# An antibody against a copper chaperone

The site on this Methylophilaceae copper chaperone posed a mixed chemical problem. An exposed methionine and leucine offered greasy surface, but beside them lay a strand with acidic side chains and free backbone groups, and a helix bearing an arginine. The binder, an antibody Fv, had to meet both kinds of surface at once.

Target sequence: MTTYKVEKISCMGCVNAITRVLQQGDATARVDADLTSKLIHVEASLSVEEVQQRLERAGYPAVLQA

Starting binder: VH: QVQLKESGPGLVAPSQSLSITCTVSGFSLTSYIVNWIRQPPGKGLEWLGMIWPRGMKDYNSALKSRLSITKDNSKSQVFLKMNSLQTDDTARYYCARTVWSEDDSPYFDYWGQGTLVTVSA VL: DIQMTQTTSSLSASLGDRVTISCRASHDIDKSLNWYQQKPDGTLKLLIYYASRLESGVPSRFSGSGSGTDYSLTISNLEQEDVATYFCQQVKVLPLTFGGGTKLEIK

This is the structural model for those sequences.
Amino acid sequence: MTTYKVEKISCMGCVNAITRVLQQGDATARVDADLTSKLIHVEASLSVEEVQQRLERAGYPAVLQA
Amino acid sequence: QVQLKESGPGLVAPSQSLSITCTVSGFSLTSYIVNWIRQPPGKGLEWLGMIWPRGMKDYNSALKSRLSITKDNSKSQVFLKMNSLQTDDTARYYCARTVWSEDDSPYFDYWGQGTLVTVSA
Amino acid sequence: DIQMTQTTSSLSASLGDRVTISCRASHDIDKSLNWYQQKPDGTLKLLIYYASRLESGVPSRFSGSGSGTDYSLTISNLEQEDVATYFCQQVKVLPLTFGGGTKLEIK
Repeated sequence: MTTYKVEKISCMGCVNAITRVLQQGDATARVDADLTSKLIHVEASLSVEEVQQRLERAGYPAVLQA
Repeated sequence: QVQLKESGPGLVAPSQSLSITCTVSGFSLTSYIVNWIRQPPGKGLEWLGMIWPRGMKDYNSALKSRLSITKDNSKSQVFLKMNSLQTDDTARYYCARTVWSEDDSPYFDYWGQGTLVTVSA
Repeated sequence: DIQMTQTTSSLSASLGDRVTISCRASHDIDKSLNWYQQKPDGTLKLLIYYASRLESGVPSRFSGSGSGTDYSLTISNLEQEDVATYFCQQVKVLPLTFGGGTKLEIK
């Protein structure tokens, strides 16, 4: 499970849209959010680079958190 | 069959803490968001917060400093804790499950029956 | 925060009537609105989601409409079991917020 900062998430619907985007590459992908902090937790077999590329293409640039 | 059921203390003194348990059946807490909502007697509904399938939380900012939502997936239980109770925290407390429309819009398809908590000296 | 206003707090109607309950959002919520029914015993049930989509098992005499900031729930052919309080809910942004409720009585 990896954490990303996604400055553009603002609503629950955004998180569901992100989940569908990642599921195109990994059907088992799961995403939780803290919408106040604009953090997402991604559970998927995709690499960090693949997650970031898919999210950027969908309009949700994601920054890996340490 | 999907069911949610709240269990709470009934009567609590001011300044103490409230603990309520939502026990679910017919679905896994690892697959659904669960929400807490309350309703003071004769008044409307107030969303308190939610816990995501993998354990992240979102709280109503008006109450965030006093609230904690946790869960135990293996026991199918979601927990609400609220500190520093006052008499205006008297309400019926509900848990509810979120599902998503095709339009990525959330809604509560099942609710618990609610449990009344009275805060009185 | 988005405030949800149901200006009518209670209404009284006769069996068989058609009633409309209004709900207004302080900001555009783009159909991100649900309707719930609360029976007198306090139990809550989903009726309508995404402004106009009828939940499975809900009678077709219930319908929802609206867009932007103005939404309504319509109950046609009112029945005794429809005695309840009706709440709208916006789900566009957190915190999720409800209207103040409209209590429906049969006279």

Numbering is sequential along each chain. Binder residues are labelled heavy or light, and all others belong to the target. Every structure and every effect on binding was computed, not measured. Each mutant was built on and compared with the reference, the best design up to that point.

## The CDR3 loops and the charged contacts

The first mutant combined heavy proline 106 to isoleucine with light lysine 92 to glycine. The proline had rested against Met12, and the lysine had grazed Cys11. With both introduced, predicted binding stayed about the same, so the reference stood. Heavy Ile106 still lay against Met12, as heavy Trp52 now did, while light Gly92 brushed Cys11 and Met12. One hydrophobic cover had apparently substituted for another.

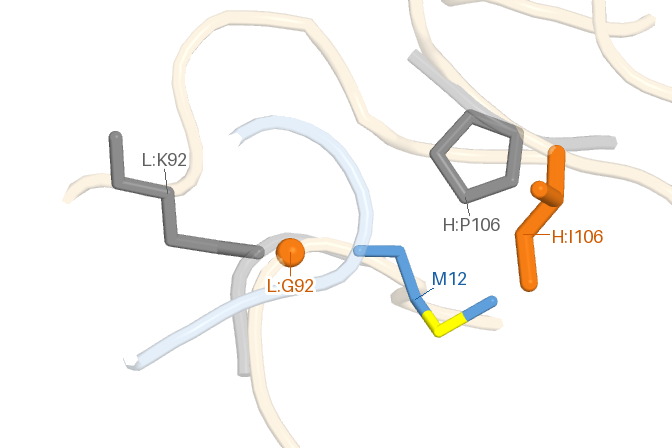
Heavy proline 106 to isoleucine and light lysine 92 to glycine near Met12, with old side chains gray, new ones orange and target residues blue. In every panel, a dashed line is a polar contact in that particular model; the description keeps to bonds found in a majority of the models.

Next came heavy arginine 54 to threonine with heavy aspartate 104 to phenylalanine. The arginine had contacted Asp32 and formed a salt bridge with Glu43. The aspartate had touched Gly13, hydrogen-bonded to Asn16 and paired with Arg20. Relative to the reference, the pair greatly weakened the predicted association, leaving no reliable bound structure. Losing complementary charges was a plausible cause, though neither mutation was tested alone.

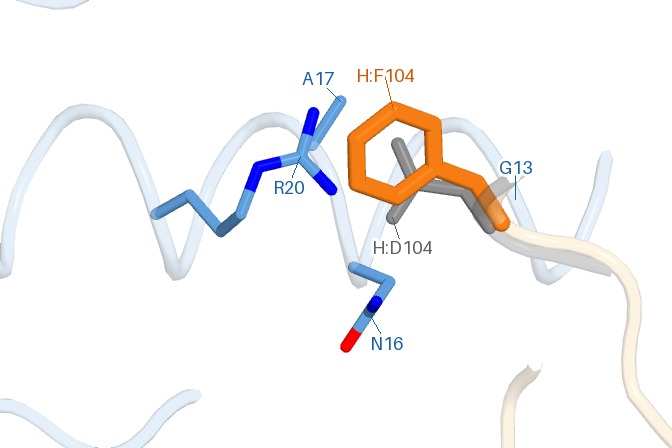
Heavy aspartate 104 to phenylalanine, overlaid on the reference pose near Gly13, Asn16 and Arg20.

## Heavy CDR2 along the target strand

Heavy methionine 56 to tyrosine replaced a residue that lay across Asp32, Ala33, Asp34 and His41, its backbone hydrogen-bonded to Asp32. Once tyrosine was in the sequence, predicted affinity was far lower, and the model could not place the antibody with confidence. A broad, rigid ring probably fitted poorly where a flexible chain had lain.

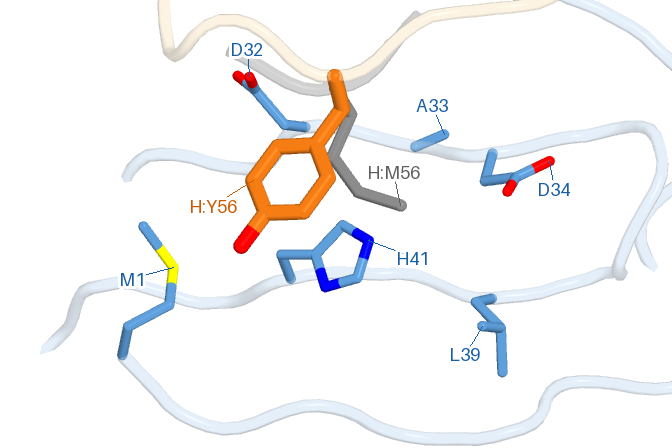
Heavy methionine 56 to tyrosine beside Asp32, Ala33, Asp34 and His41.

Heavy aspartate 58 to asparagine changed a side chain that hydrogen-bonded to the Leu35 backbone but pressed against the like-charged Asp34. Swapping in the amide gave a stronger predicted binder, which became the reference. Heavy Asn58 hydrogen-bonded to Asp34, light Lys92 gained a backbone hydrogen bond with Met12, and light Val93 settled against Cys11. Asparagine has nearly aspartate's shape without its charge, so it likely turned repulsion into attraction.

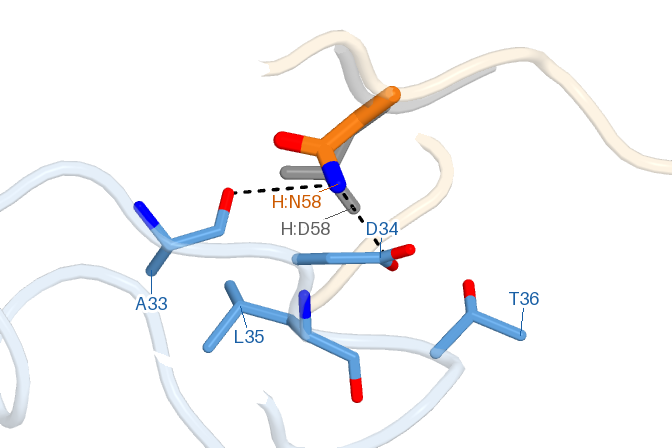
Heavy aspartate 58 to asparagine near Ala33, Asp34 and Leu35.

## The light chain and the target helix

Light lysine 31 to aspartate reversed the charge of a CDR1 residue with no consistent target contact. This form was predicted to grip about as tightly as the reference and was not kept. The aspartate found no steady partner either, and was presumably too remote to matter.

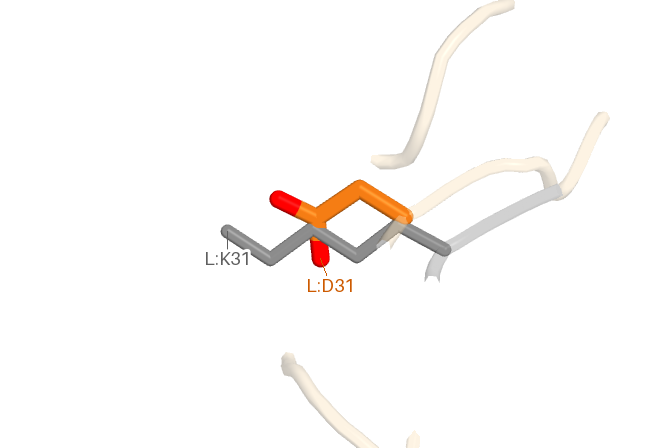
Light lysine 31 to aspartate, with no target residue close enough to draw.

Another mutant paired heavy tryptophan 100 to arginine with light valine 91 to glutamate. The tryptophan had leaned on Met12 and Asn16, while the valine had just reached Met12. In silico, the pair lowered affinity and was dropped. Heavy Arg100 only skimmed Val15, Asn16 and Thr19, and light Glu91 grazed Met12. Heavy Trp52 gained contact with Met12, but light residues 92 to 94 lost their hold on Cys11 and Met12. Charged groups were probably poor replacements around a greasy methionine.

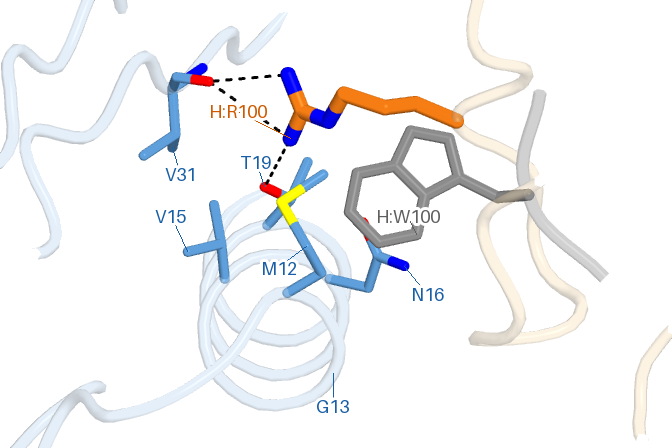
Heavy tryptophan 100 to arginine among Met12, Val15, Asn16 and Thr19.

Light lysine 92 to arginine altered a residue whose backbone was hydrogen-bonded to that of Met12. With arginine introduced, predicted binding was essentially unchanged, and the lysine stayed. The hydrogen bond persisted, as one might expect of a contact that did not use the side chain.

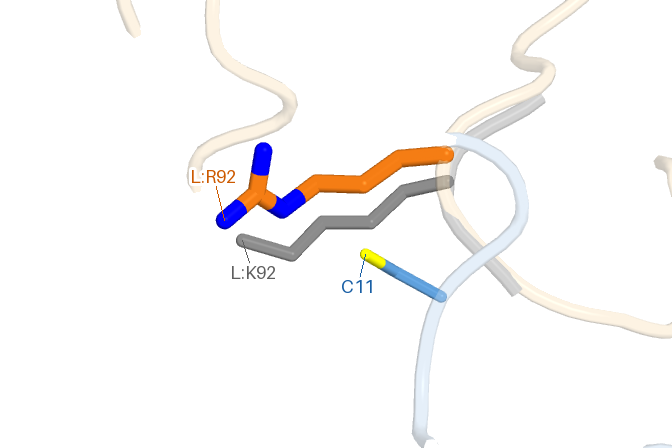
Light lysine 92 to arginine near Cys11.

## The heavy-chain loops

Heavy asparagine 58 to aspartate was combined with heavy proline 106 to leucine, at positions that had bonded to Asp34 and covered Met12, respectively. Relative to the reference, the predicted association was much weaker, with no trustworthy pose. Restoring the repulsion likely hurt. However, the starting design had docked with that same aspartate, so the leucine probably added to the damage.

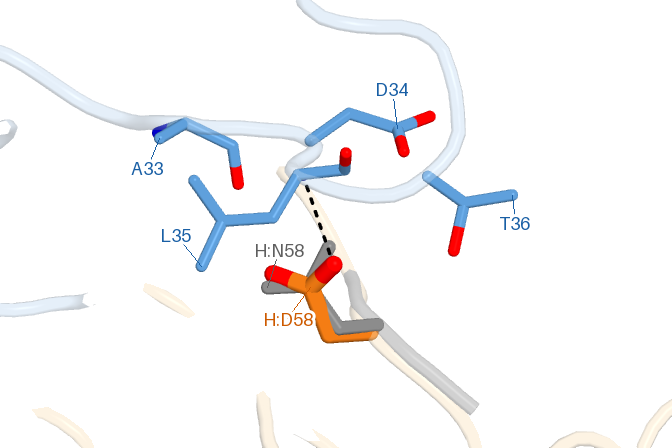
Heavy asparagine 58 to aspartate beside Asp34 and Leu35.

The next mutant carried heavy methionine 50 to glutamate and heavy glycine 55 to glutamate. The methionine had met Met12, and the glycine backbone had hydrogen-bonded to Asp32. Once both were in place, predicted affinity fell steeply and the binding geometry became uncertain. Either could have been responsible, since one put charge against a hydrophobic group and the other put acid beside acid.

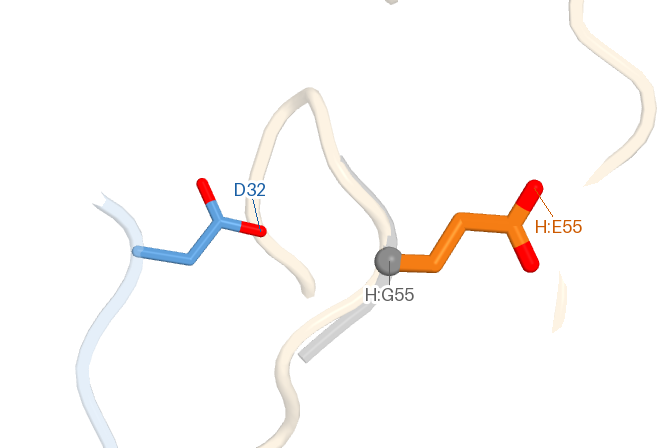
Heavy glycine 55 to glutamate, overlaid on the reference pose beside Asp32.

Heavy methionine 56 to leucine revisited the residue spanning Asp32 to Asp34 and His41. Swapping in leucine produced a weaker predicted binder, so methionine remained. The contacts were unchanged and did not explain the loss. Together with the tyrosine result, it suggested that this spot suited a slender, unbranched chain.

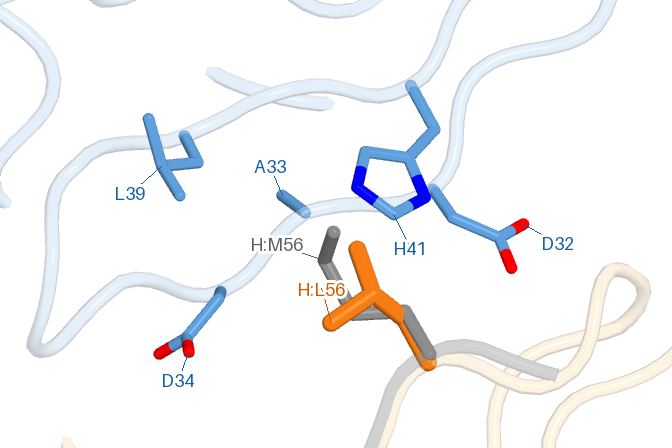
Heavy methionine 56 to leucine against Asp32, Ala33, Asp34 and His41.

Heavy tryptophan 52 to leucine came with heavy aspartate 104 to tyrosine. The tryptophan had covered Val15, Asp32 and Ala33 and hydrogen-bonded to the Ala33 backbone, while the aspartate had engaged Asn16 and Arg20. This form was predicted to grip far less tightly and yielded no dependable complex. The lost ring, the lost salt bridge or both could have been the cause.

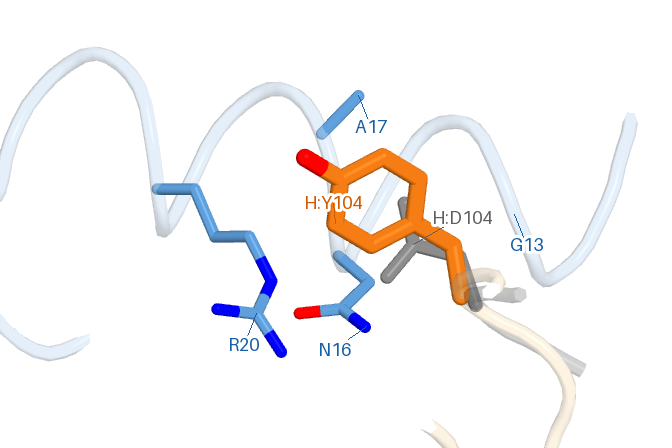
Heavy aspartate 104 to tyrosine near Gly13, Asn16 and Arg20.

## Around Met12 and Leu35

Light lysine 92 to alanine was joined by light leucine 94 to valine. The lysine had made its backbone bond with Met12, and the leucine had touched Met12 and Leu35. In silico, the pair raised affinity, and this mutant became the reference. Light Ala92 only brushed Ser10, Cys11 and Met12, light Val94 kept Leu35, and light Val93 left Cys11. Heavy Trp52 reached Met12, and heavy Asn58 traded Asp34 for the Leu35 backbone. Smaller side chains may have let the antibody reseat, although neither mutation could be credited alone.

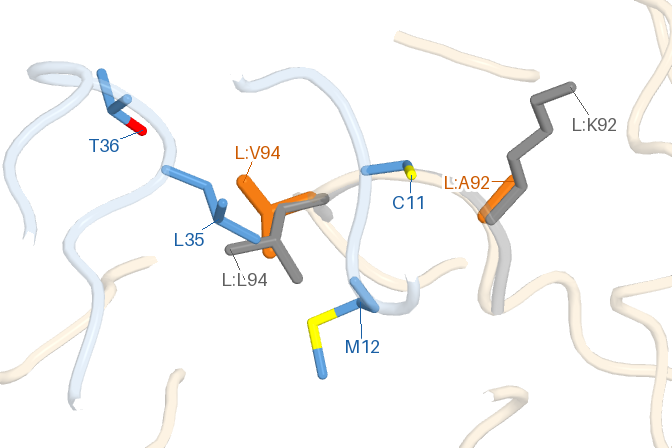
Light lysine 92 to alanine and light leucine 94 to valine near Cys11, Met12 and Leu35.

Heavy methionine 50 to isoleucine changed another partner of Met12. With isoleucine introduced, predicted binding weakened, and the reference stood. Heavy Ile50 still touched Met12, joined by light Leu96, but heavy Trp52 lost that contact and heavy Asn58 lost its bonds to the Ala33 and Leu35 backbone. Branching near the main chain may have displaced these neighbours.

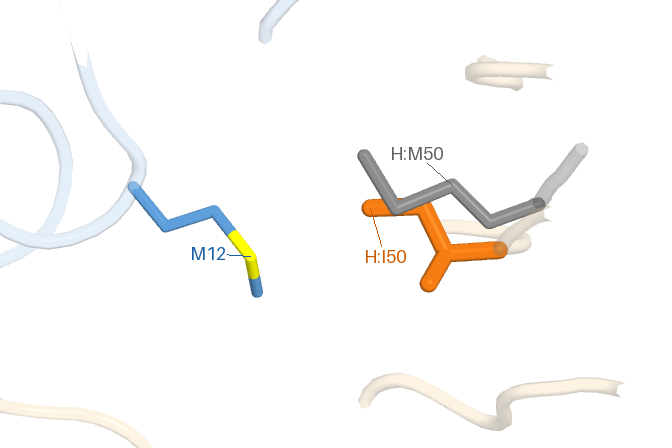
Heavy methionine 50 to isoleucine against Met12.

Heavy proline 53 to alanine was paired with heavy asparagine 58 to leucine. The proline had scarcely touched Asp32, whereas the asparagine had bonded to the backbone of Ala33 and Leu35. Relative to the reference, the predicted association weakened sharply, and no convincing pose emerged. Leucine's side chain cannot form those bonds, and removing proline may also have loosened the loop.

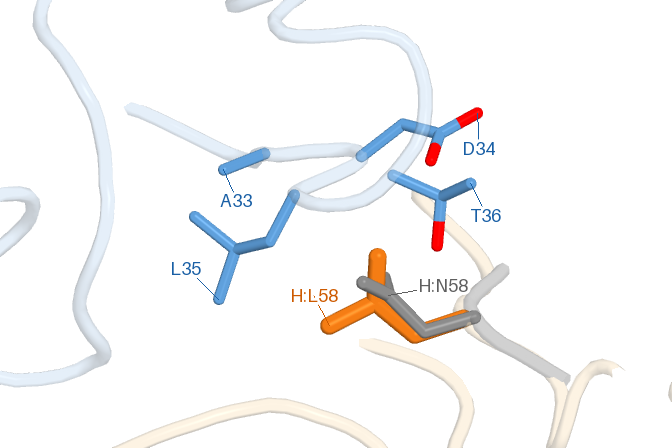
Heavy asparagine 58 to leucine, overlaid on the reference pose near Ala33, Asp34 and Leu35.

Heavy tryptophan 52 to phenylalanine shrank a ring that touched Met12, Val15, Asp32 and Ala33 and hydrogen-bonded to the Ala33 backbone. Once phenylalanine was in the sequence, predicted affinity was higher, and the mutation was kept. Heavy Phe52 gave up Met12 and the hydrogen bond but retained the other contacts, while heavy Arg54 nestled against Glu43. The smaller ring perhaps let the loop sit more snugly, though the contacts did not settle this.

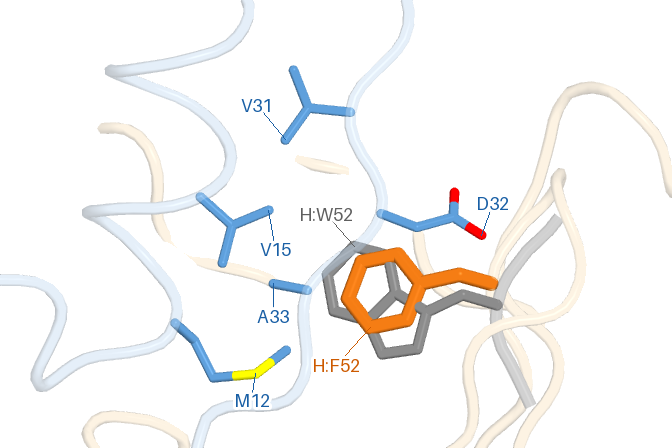
Heavy tryptophan 52 to phenylalanine among Met12, Val15, Asp32 and Ala33.

## What this target wants

The best design carried heavy Phe52 and Asn58 with light Ala92 and Val94. It had a confidently modelled interface and far better predicted binding than the start.

Final binder: VH: QVQLKESGPGLVAPSQSLSITCTVSGFSLTSYIVNWIRQPPGKGLEWLGMIFPRGMKNYNSALKSRLSITKDNSKSQVFLKMNSLQTDDTARYYCARTVWSEDDSPYFDYWGQGTLVTVSA VL: DIQMTQTTSSLSASLGDRVTISCRASHDIDKSLNWYQQKPDGTLKLLIYYASRLESGVPSRFSGSGSGTDYSLTISNLEQEDVATYFCQQVAVVPLTFGGGTKLEIK

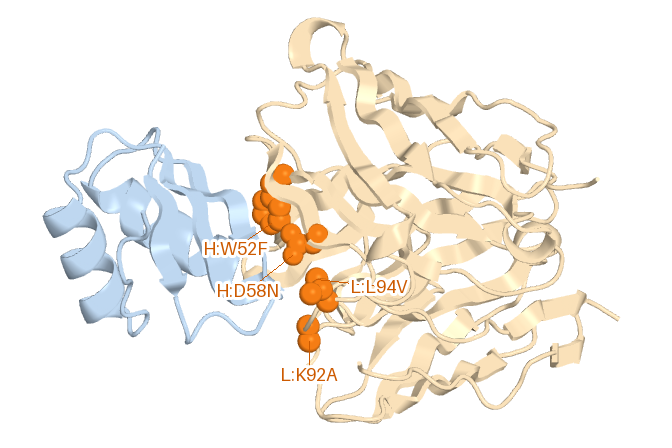
The final complex, with the target pale blue, the binder pale orange and side chains that differ from the start as orange spheres.

The predictions favored a hydrophobic enclosure for Met12, built from heavy Met50, Trp100 and Pro106 and light Leu96. Along the strand, they favored a compact aromatic ring at heavy 52, a flexible methionine at heavy 56 and a neutral amide at heavy 58, with the backbone of heavy 54 to 56 bonding to Asp32. Heavy Arg54 and Asp104 supplied opposite charges for Glu43 and Arg20, although neither was tested in isolation. Smaller side chains at light 92 and 94 were favored as a pair, the former bonding to Met12 through its backbone and the latter covering Leu35.

The predictions disfavored an acid beside Asp34, and branched or bulky replacements for the heavy-chain methionines. Combined mutations that put charge around Met12 or removed a salt bridge also fared poorly.